Edits to a minibinder against a bacterial cytoplasmic protein

The target is a bacterial cytoplasmic protein: MKYISQIMLFLFILLFLSNKSNAQDAVKVDPEHYKVEFENDQVRVLRITYGPGEKSVMHSHSEGVVVELTDGTTKMTFPDGTSKEMSSKAGDVGWAPAGKHQPENLSDKPFEVIQIELKTKKEN

The starting binder is: SALRSRAARIAIGLLEPAEIPDDAPYPEGRRILFYHAYRVFAAGLERGLEEFPDADPEELAELRELYEEKRRRAEELEREQ

Co-folded model of the target and the binder:
Amino acid sequence: MKYISQIMLFLFILLFLSNKSNAQDAVKVDPEHYKVEFENDQVRVLRITYGPGEKSVMHSHSEGVVVELTDGTTKMTFPDGTSKEMSSKAGDVGWAPAGKHQPENLSDKPFEVIQIELKTKKEN
Amino acid sequence: SALRSRAARIAIGLLEPAEIPDDAPYPEGRRILFYHAYRVFAAGLERGLEEFPDADPEELAELRELYEEKRRRAEELEREQ
Repeated sequence: MKYISQIMLFLFILLFLSNKSNAQDAVKVDPEHYKVEFENDQVRVLRITYGPGEKSVMHSHSEGVVVELTDGTTKMTFPDGTSKEMSSKAGDVGWAPAGKHQPENLSDKPFEVIQIELKTKKEN
Repeated sequence: SALRSRAARIAIGLLEPAEIPDDAPYPEGRRILFYHAYRVFAAGLERGLEEFPDADPEELAELRELYEEKRRRAEELEREQ
């Protein structure tokens, strides 16, 4: 019983550590769709491009401003398995809260966005 | 529309990095970022209007409306100082 309890605790710790690494930056996990245009201590500017019908893997962003460069329709899938379809027009400006999502371009046309991510100045 | 998409690409080509003070509170940093985005878009759309003088009148009206929206929004955010 003592060794079984220690193995169960060890496996729990491994699961906990694994779950902490599942939240990953979009540029790192999907560099074909997410490219850095500019970066300094305050912001990171991403150019985001999807071909027709393309989708990403689940990834995370810090919060920021999104600027749409194309008309289109996307599906955003969230970690809880829910999803939302969103329509956009070129020139739309909006706030994107921090979080995780999995985007999919539902259009038969290319989709392009600029996202200006706000950085945390002090992480200690 | 295709014209709107072309105009938006011209606007974003003028994008400059936002300057957010190191000590700015979080809501202020957010407001500064919106102001910068709207200002950049308005400036680029103004240039785009100059580039498309021969476009279909209805499409030019849509682009002008977009420009005025972005300019107005930027001016509003500037006044909220």

All structures and binding outcomes here come from computation, not experiment.

1. Problem: Binder Ala18 grazes target Asn40, Gln42 and Val43, while Phe41 in binder helix 2 rests on target Val67 and Gly91. Is A18T+F41Y predicted to weaken binding? Solution: Yes, greatly, so the starting design remains the baseline. No reliable pose emerges. A hydroxyl may suit the nonpolar patch at target Val67 poorly, though either edit could be responsible.

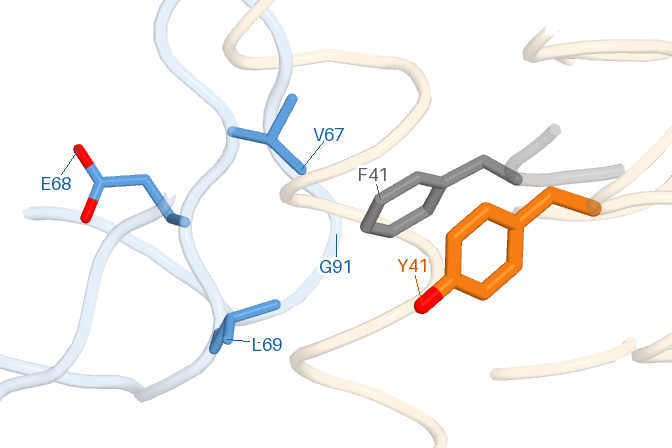
F41Y overlaid on the baseline pose near target Val67 and Gly91, with the old side chain gray, the new one orange and target residues blue. These views use one predicted model apiece and draw its polar contacts as dashes; the text counts only contacts that most of the models share.

2. Problem: In binder helix 1, Ser5 hydrogen-bonds to the target's Leu69 backbone and Ala8 touches target Leu69 and Ala90; binder Ala18 makes only glancing contact. Should S5E+A8V+A18P be considered a predicted gain-of-binding variant? Solution: Yes, the gain is large, and this becomes the baseline. Binder Glu5 forms a salt bridge with target Lys109, meets Thr70 and Ala90, and bonds to the Asp71 backbone despite the like charge nearby. Binder Val8 adds target Gly91, while binder Pro18 settles against target Val43 and Ile116. Charge pairing and fuller nonpolar packing may both contribute.

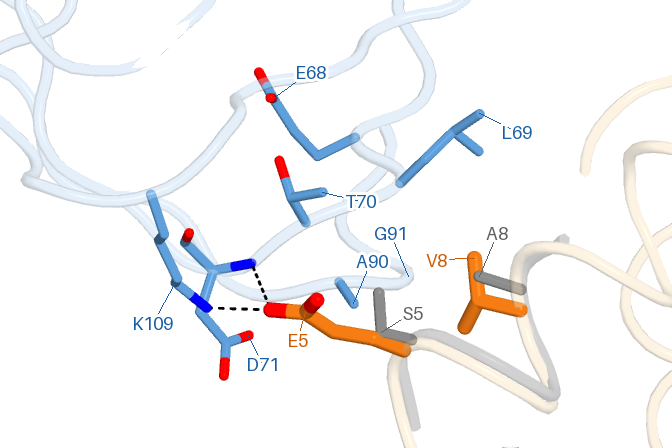
S5E+A8V beside target Leu69, Asp71, Ala90 and Lys109.

3. Problem: Binder Val8 sits against target Leu69, Ala90 and Gly91, and Lys70 in binder helix 3 hydrogen-bonds to that glycine's backbone. Is binding expected to improve with V8N+K70A? Solution: No, it is far worse, and the binder cannot be placed with confidence. A polar amide in a nonpolar site and a lost hydrogen bond are both plausible costs.

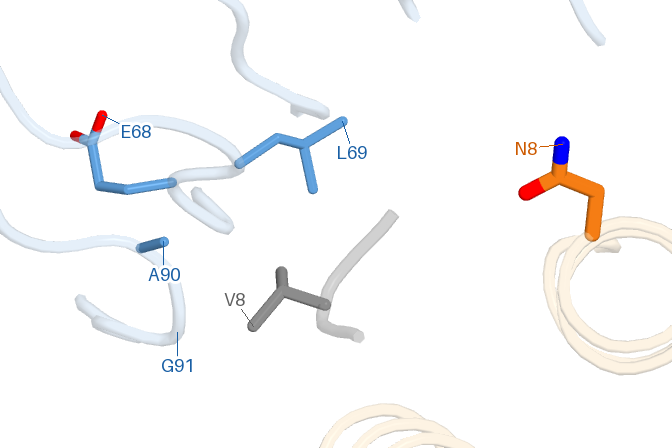
V8N overlaid on the baseline pose near target Leu69, Ala90 and Gly91.

4. Problem: Binder Glu5 pairs with target Lys109, while Asp22 in the binder's loop brushes target Gln42. If E5S+D22Y were the only difference from the baseline, would predicted binding stay the same? Solution: No, it would fall sharply. Binder Ser5 and Tyr22 both only skim the target, so losing the glutamate's contacts seems the likelier cause.

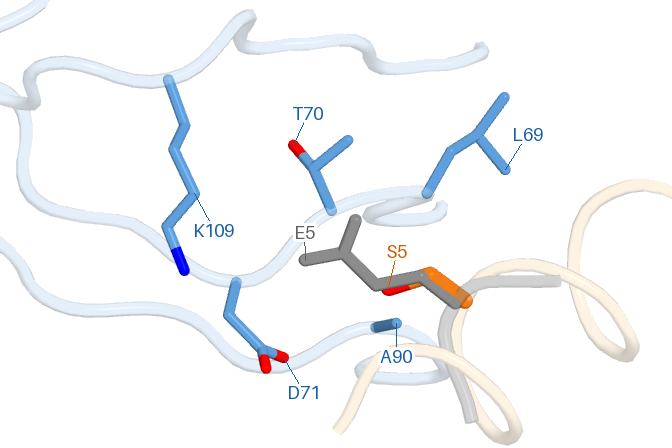
E5S beside target Thr70, Asp71 and Lys109.

5. Problem: In binder helix 2, Gly29 scarcely reaches target Leu118, and Phe41 covers target Val67, Gly91 and Val93. Is modelled binding worse or better with G29Y+F41R? Solution: Much worse, with no dependable pose. The tyrosine may crowd the interface, and the arginine would bring a charge against the target's valines.

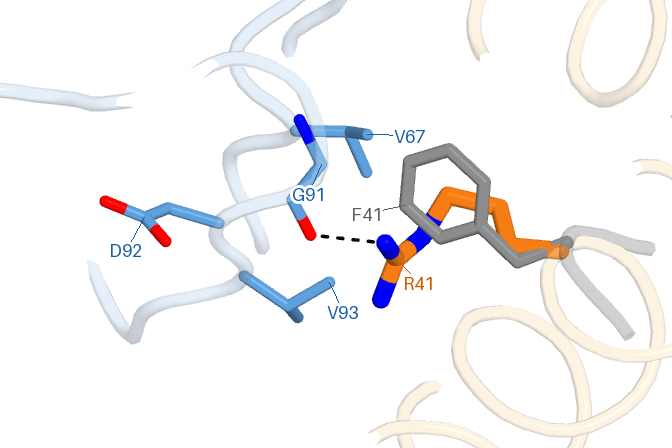
F41R beside target Val67, Gly91, Asp92 and Val93.

6. Problem: Binder Arg4 bonds to the target's Ala90 backbone, binder Ile20 touches target Gln42 and Val43, and binder Phe34 lies across target Val65, Val93, Gly94 and Trp95. Would R4W+I20Y+F34Y change predicted binding? Solution: Yes, it would be far weaker. No convincing complex forms. The bulkier aromatic groups may fit poorly, but their effects cannot be separated.

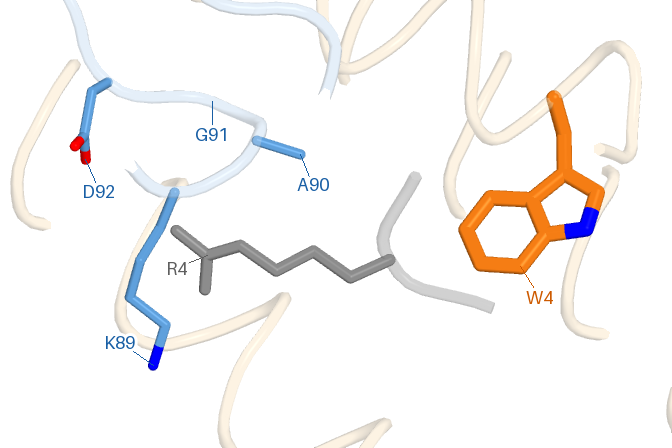
R4W overlaid on the baseline pose near target Lys89, Ala90 and Asp92.

7. Problem: Binder Pro25 grazes target Thr120 and Glu123. Binder Tyr26 hydrogen-bonds to target Glu63 and lies against Leu118, Thr120, Lys121 and Lys122, while binder Lys70 bonds to target Gly91. Does P25S+Y26N+K70M weaken computed binding? Solution: Yes, severely. The pose is uncertain, perhaps because asparagine cannot cover the ring's broad footprint and methionine cannot donate the lysine's hydrogen bond.

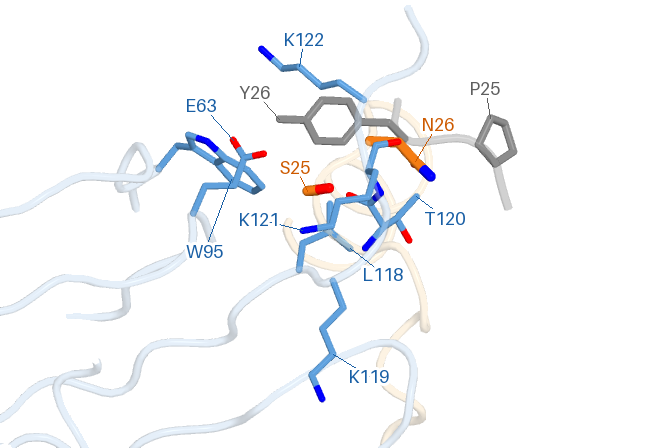
P25S+Y26N overlaid on the baseline pose near target Glu63, Leu118 and Thr120.

8. Problem: Binder Gly29 lies near target Leu118, and binder Phe34 spans the target's strand surface at Val65 and Val93 to Trp95. Should G29V+F34R count as a predicted gain? Solution: No, as a large loss. Binder Val29 reaches target Leu118, but binder Arg34 retains only target Trp95, and the binder's loop loses packing. A charged chain probably replaces the ring poorly on this hydrophobic surface.

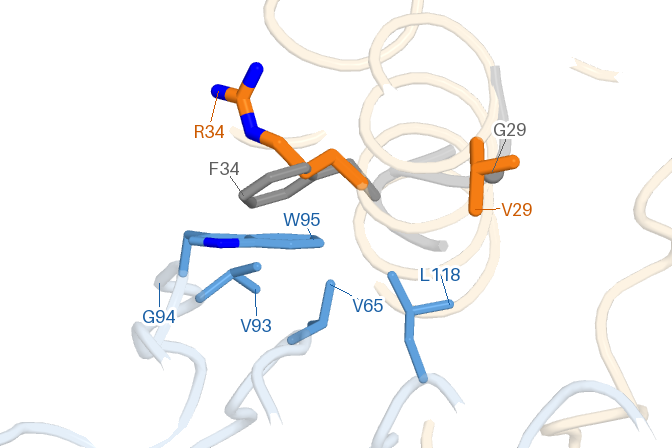
G29V+F34R beside target Val65, Val93, Trp95 and Leu118.

9. Problem: Binder Tyr26 engages target Glu63 and Leu118, and binder Phe34 covers the patch around target Val65. Does the modelled binder bind better with Y26N+F34L? Solution: No, far worse. Binder Asn26 hardly meets the target, Leu34 makes no lasting contact, and the pose shifts, with Glu5 losing its salt bridge. One or both rings likely help seat the binder, and hydrophobicity alone may not suffice at position 34.

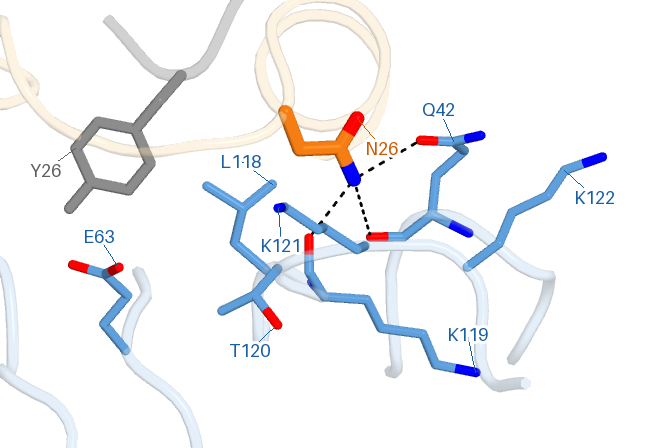
Y26N beside target Glu63, Leu118, Lys119 and Thr120.

10. Problem: Binder Glu5 contacts target Thr70, Asp71, Ala90 and Lys109, while binder Gly29 skims target Leu118. With E5T+G29V as the only difference, would computed binding remain the same? Solution: No, it would decrease. Binder Thr5 makes only faint contact, and binder Val8, Ile12 and Pro18 each lose some packing. Binder Val29 again meets target Leu118, apparently without making up for the short, uncharged threonine.

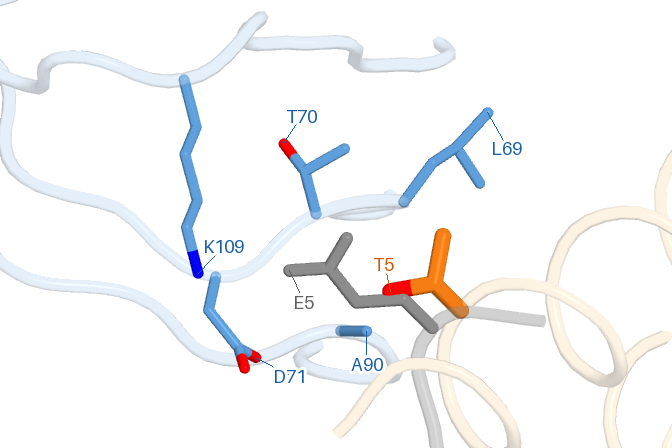
E5T beside target Thr70, Ala90 and Lys109.

11. Problem: Pro17 in the binder's loop rests on target Phe38, and binder Tyr26 bonds to target Glu63. Is predicted binding worse or better with P17I+Y26D? Solution: Far worse, and no trustworthy pose is found. Aspartate removes the ring and may repel target Glu63, while replacing proline could loosen the loop.

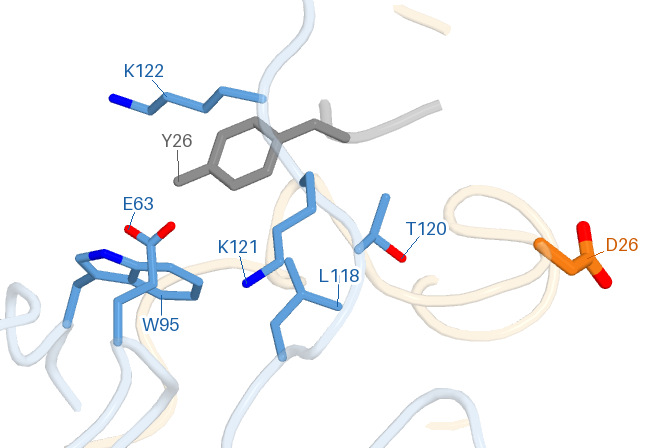
Y26D overlaid on the baseline pose near target Glu63, Leu118 and Lys122.

12. Problem: Binder Pro17 touches target Phe38, and Leu33 in binder helix 2 nestles among target Val65, Ile116 and Leu118. Would P17I+L33V be expected to bind any differently from the baseline? Solution: Yes, much more weakly. Binder Ile17 keeps target Phe38, but binder Val33 misses target Leu118, and binder Pro18 and Ile20 lose some packing. Shorter reach and an altered loop may both matter.

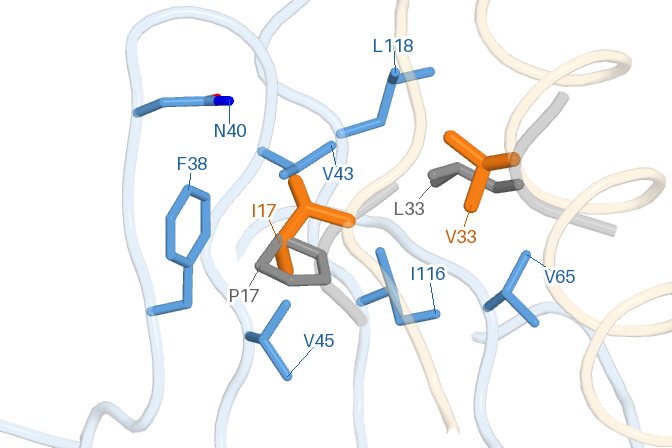
P17I+L33V beside target Phe38, Val65, Ile116 and Leu118.

13. Problem: Binder Glu5 pairs with target Lys109, and binder Gly29 just brushes target Leu118. Does E5W+G29Y make for a weaker predicted binder? Solution: Yes, far weaker, with no settled placement. Tryptophan cannot form the salt bridge, and either large ring might obstruct the approach to the target.

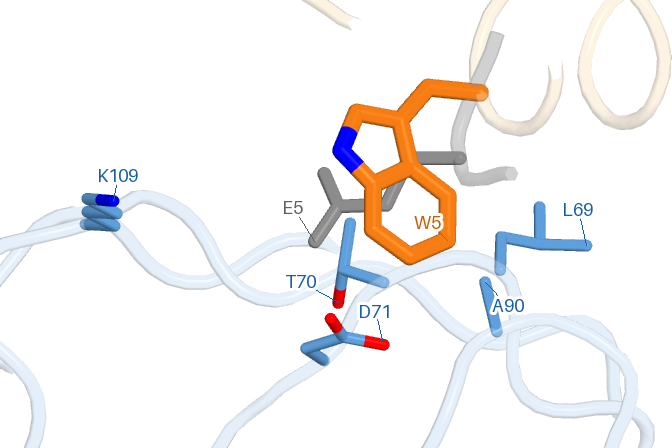
E5W beside target Thr70, Asp71 and Lys109.

14. Problem: In the binder's loop, Pro17 meets target Phe38, Pro18 meets target Val43 and Ile116, and Ala24 grazes target Thr120. Should P17V+P18L+A24K be expected to gain binding? Solution: No, it loses heavily and yields no reliable complex. The prolines may hold a loop shape that other nonpolar residues cannot, although the lysine could also contribute.

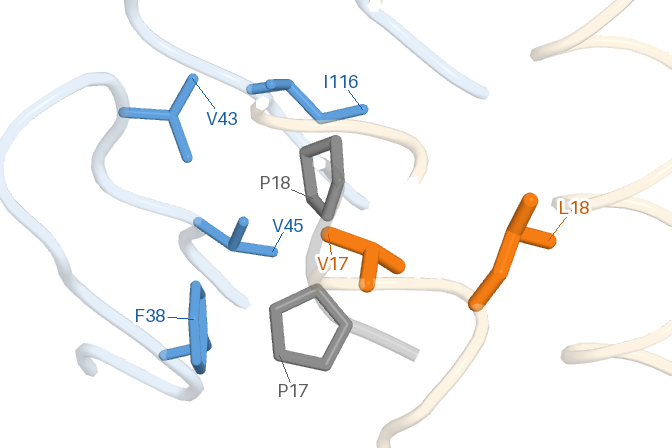
P17V+P18L beside target Phe38, Val43, Val45 and Ile116.

15. Problem: Binder Pro25 lightly touches target Thr120 and Glu123, while Leu45 in binder helix 2 has no consistent target contact. Is computed binding better with P25S+L45F? Solution: Yes, and both edits join the baseline. Binder Ser25 and Phe45 merely graze target Thr120 and Gly91, respectively. Binder Ala37 gains contact with target Val93, but binder Glu5 loses its salt bridge and packing. These contacts do not clearly explain the gain.

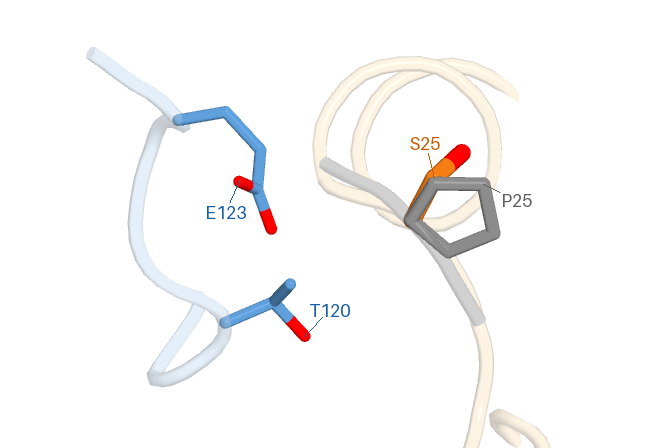
P25S beside target Thr120 and Glu123.

16. Problem: Binder Pro18 sits on target Val43 and Ile116, and binder Lys70 bonds to the target's Gly91 backbone. If P18D+K70R were the only change, would predicted binding hold steady? Solution: No, it would drop steeply, leaving the pose unresolved. A carboxylate probably suits that nonpolar patch poorly, though the arginine is not tested alone.

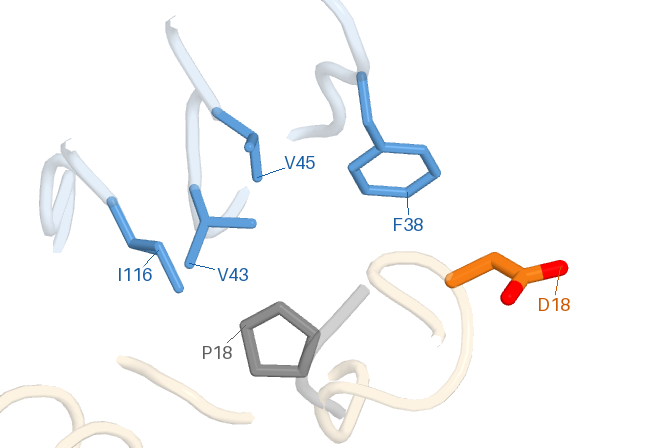
P18D overlaid on the baseline pose near target Val43 and Ile116.

17. Problem: Arg9 in binder helix 1 forms a salt bridge with target Glu112, and binder Pro17 leans on target Phe38. Is modelled binding worse or better with R9T+P17S? Solution: Worse. Binder Thr9 has no stable target contact, whereas binder Ser17 still meets target Phe38. The lost charge pair is a likely cost, possibly alongside a more flexible loop.

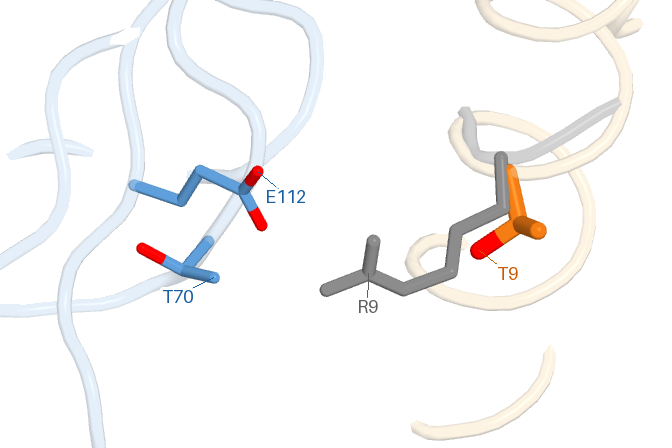
R9T beside target Thr70 and Glu112.

18. Problem: Binder Arg4 now pairs with target Asp71, touches Lys89 and bonds to the Ala90 backbone; binder Phe41 covers target Val67, Gly91 and Val93. Would R4M+F41L alter predicted binding? Solution: Yes, it would be stronger, and both edits are kept. Binder Met4 only brushes target Ala90, and binder Leu41 retains target Val67 and Gly91. Binder Glu5 recovers its packing and its salt bridge to target Lys109, which may outweigh the lost contacts, but neither edit can be credited alone.

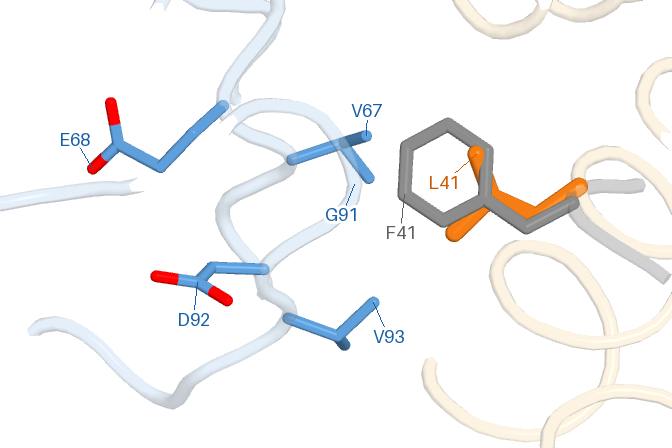
F41L beside target Val67, Gly91 and Val93.

The best design carries R4M+S5E+A8V+A18P+P25S+F41L+L45F, from steps 2, 15 and 18, and is predicted to bind far better than the start: SALMERAVRIAIGLLEPPEIPDDASYPEGRRILFYHAYRVLAAGFERGLEEFPDADPEELAELRELYEEKRRRAEELEREQ

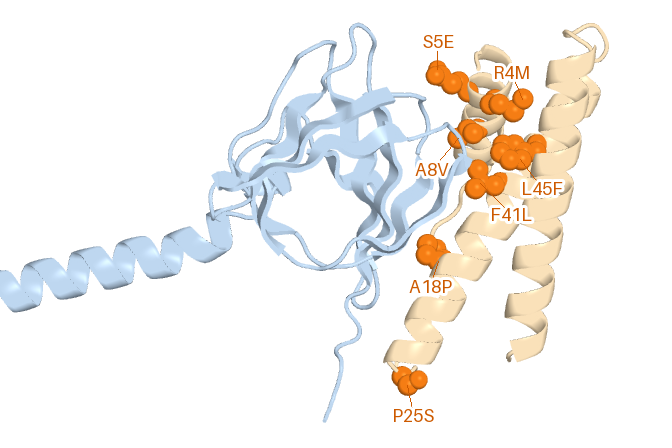
The whole final complex, with the target pale blue, the binder pale orange and side chains that differ from the start as orange spheres.

The predictions favor a binder that covers the target's hydrophobic strands with well-fitted nonpolar side chains, although every step combines edits, so preferences at single positions are inferences. In binder helix 2, this means Leu33 reaching target Leu118, Phe34 spanning target Val65 and Trp95, and leucine or phenylalanine at position 41 against target Val67. Binder Tyr26 supplies both a broad ring and a hydrogen bond to target Glu63. Binder Val8 and Ile12 cover target Leu69, while the binder's rigid Pro17 and Pro18 meet target Phe38, Val43 and Ile116.

Around that core, the predictions favor long, charged side chains: binder Glu5 for target Lys109, binder Arg9 for target Glu112, and binder Lys70 for the target's Gly91 backbone. They disfavor variants that put polar or charged groups at binder positions 8, 18, 34 or 41, shorten Tyr26 or Leu33, enlarge Gly29, or replace Pro17 or Pro18.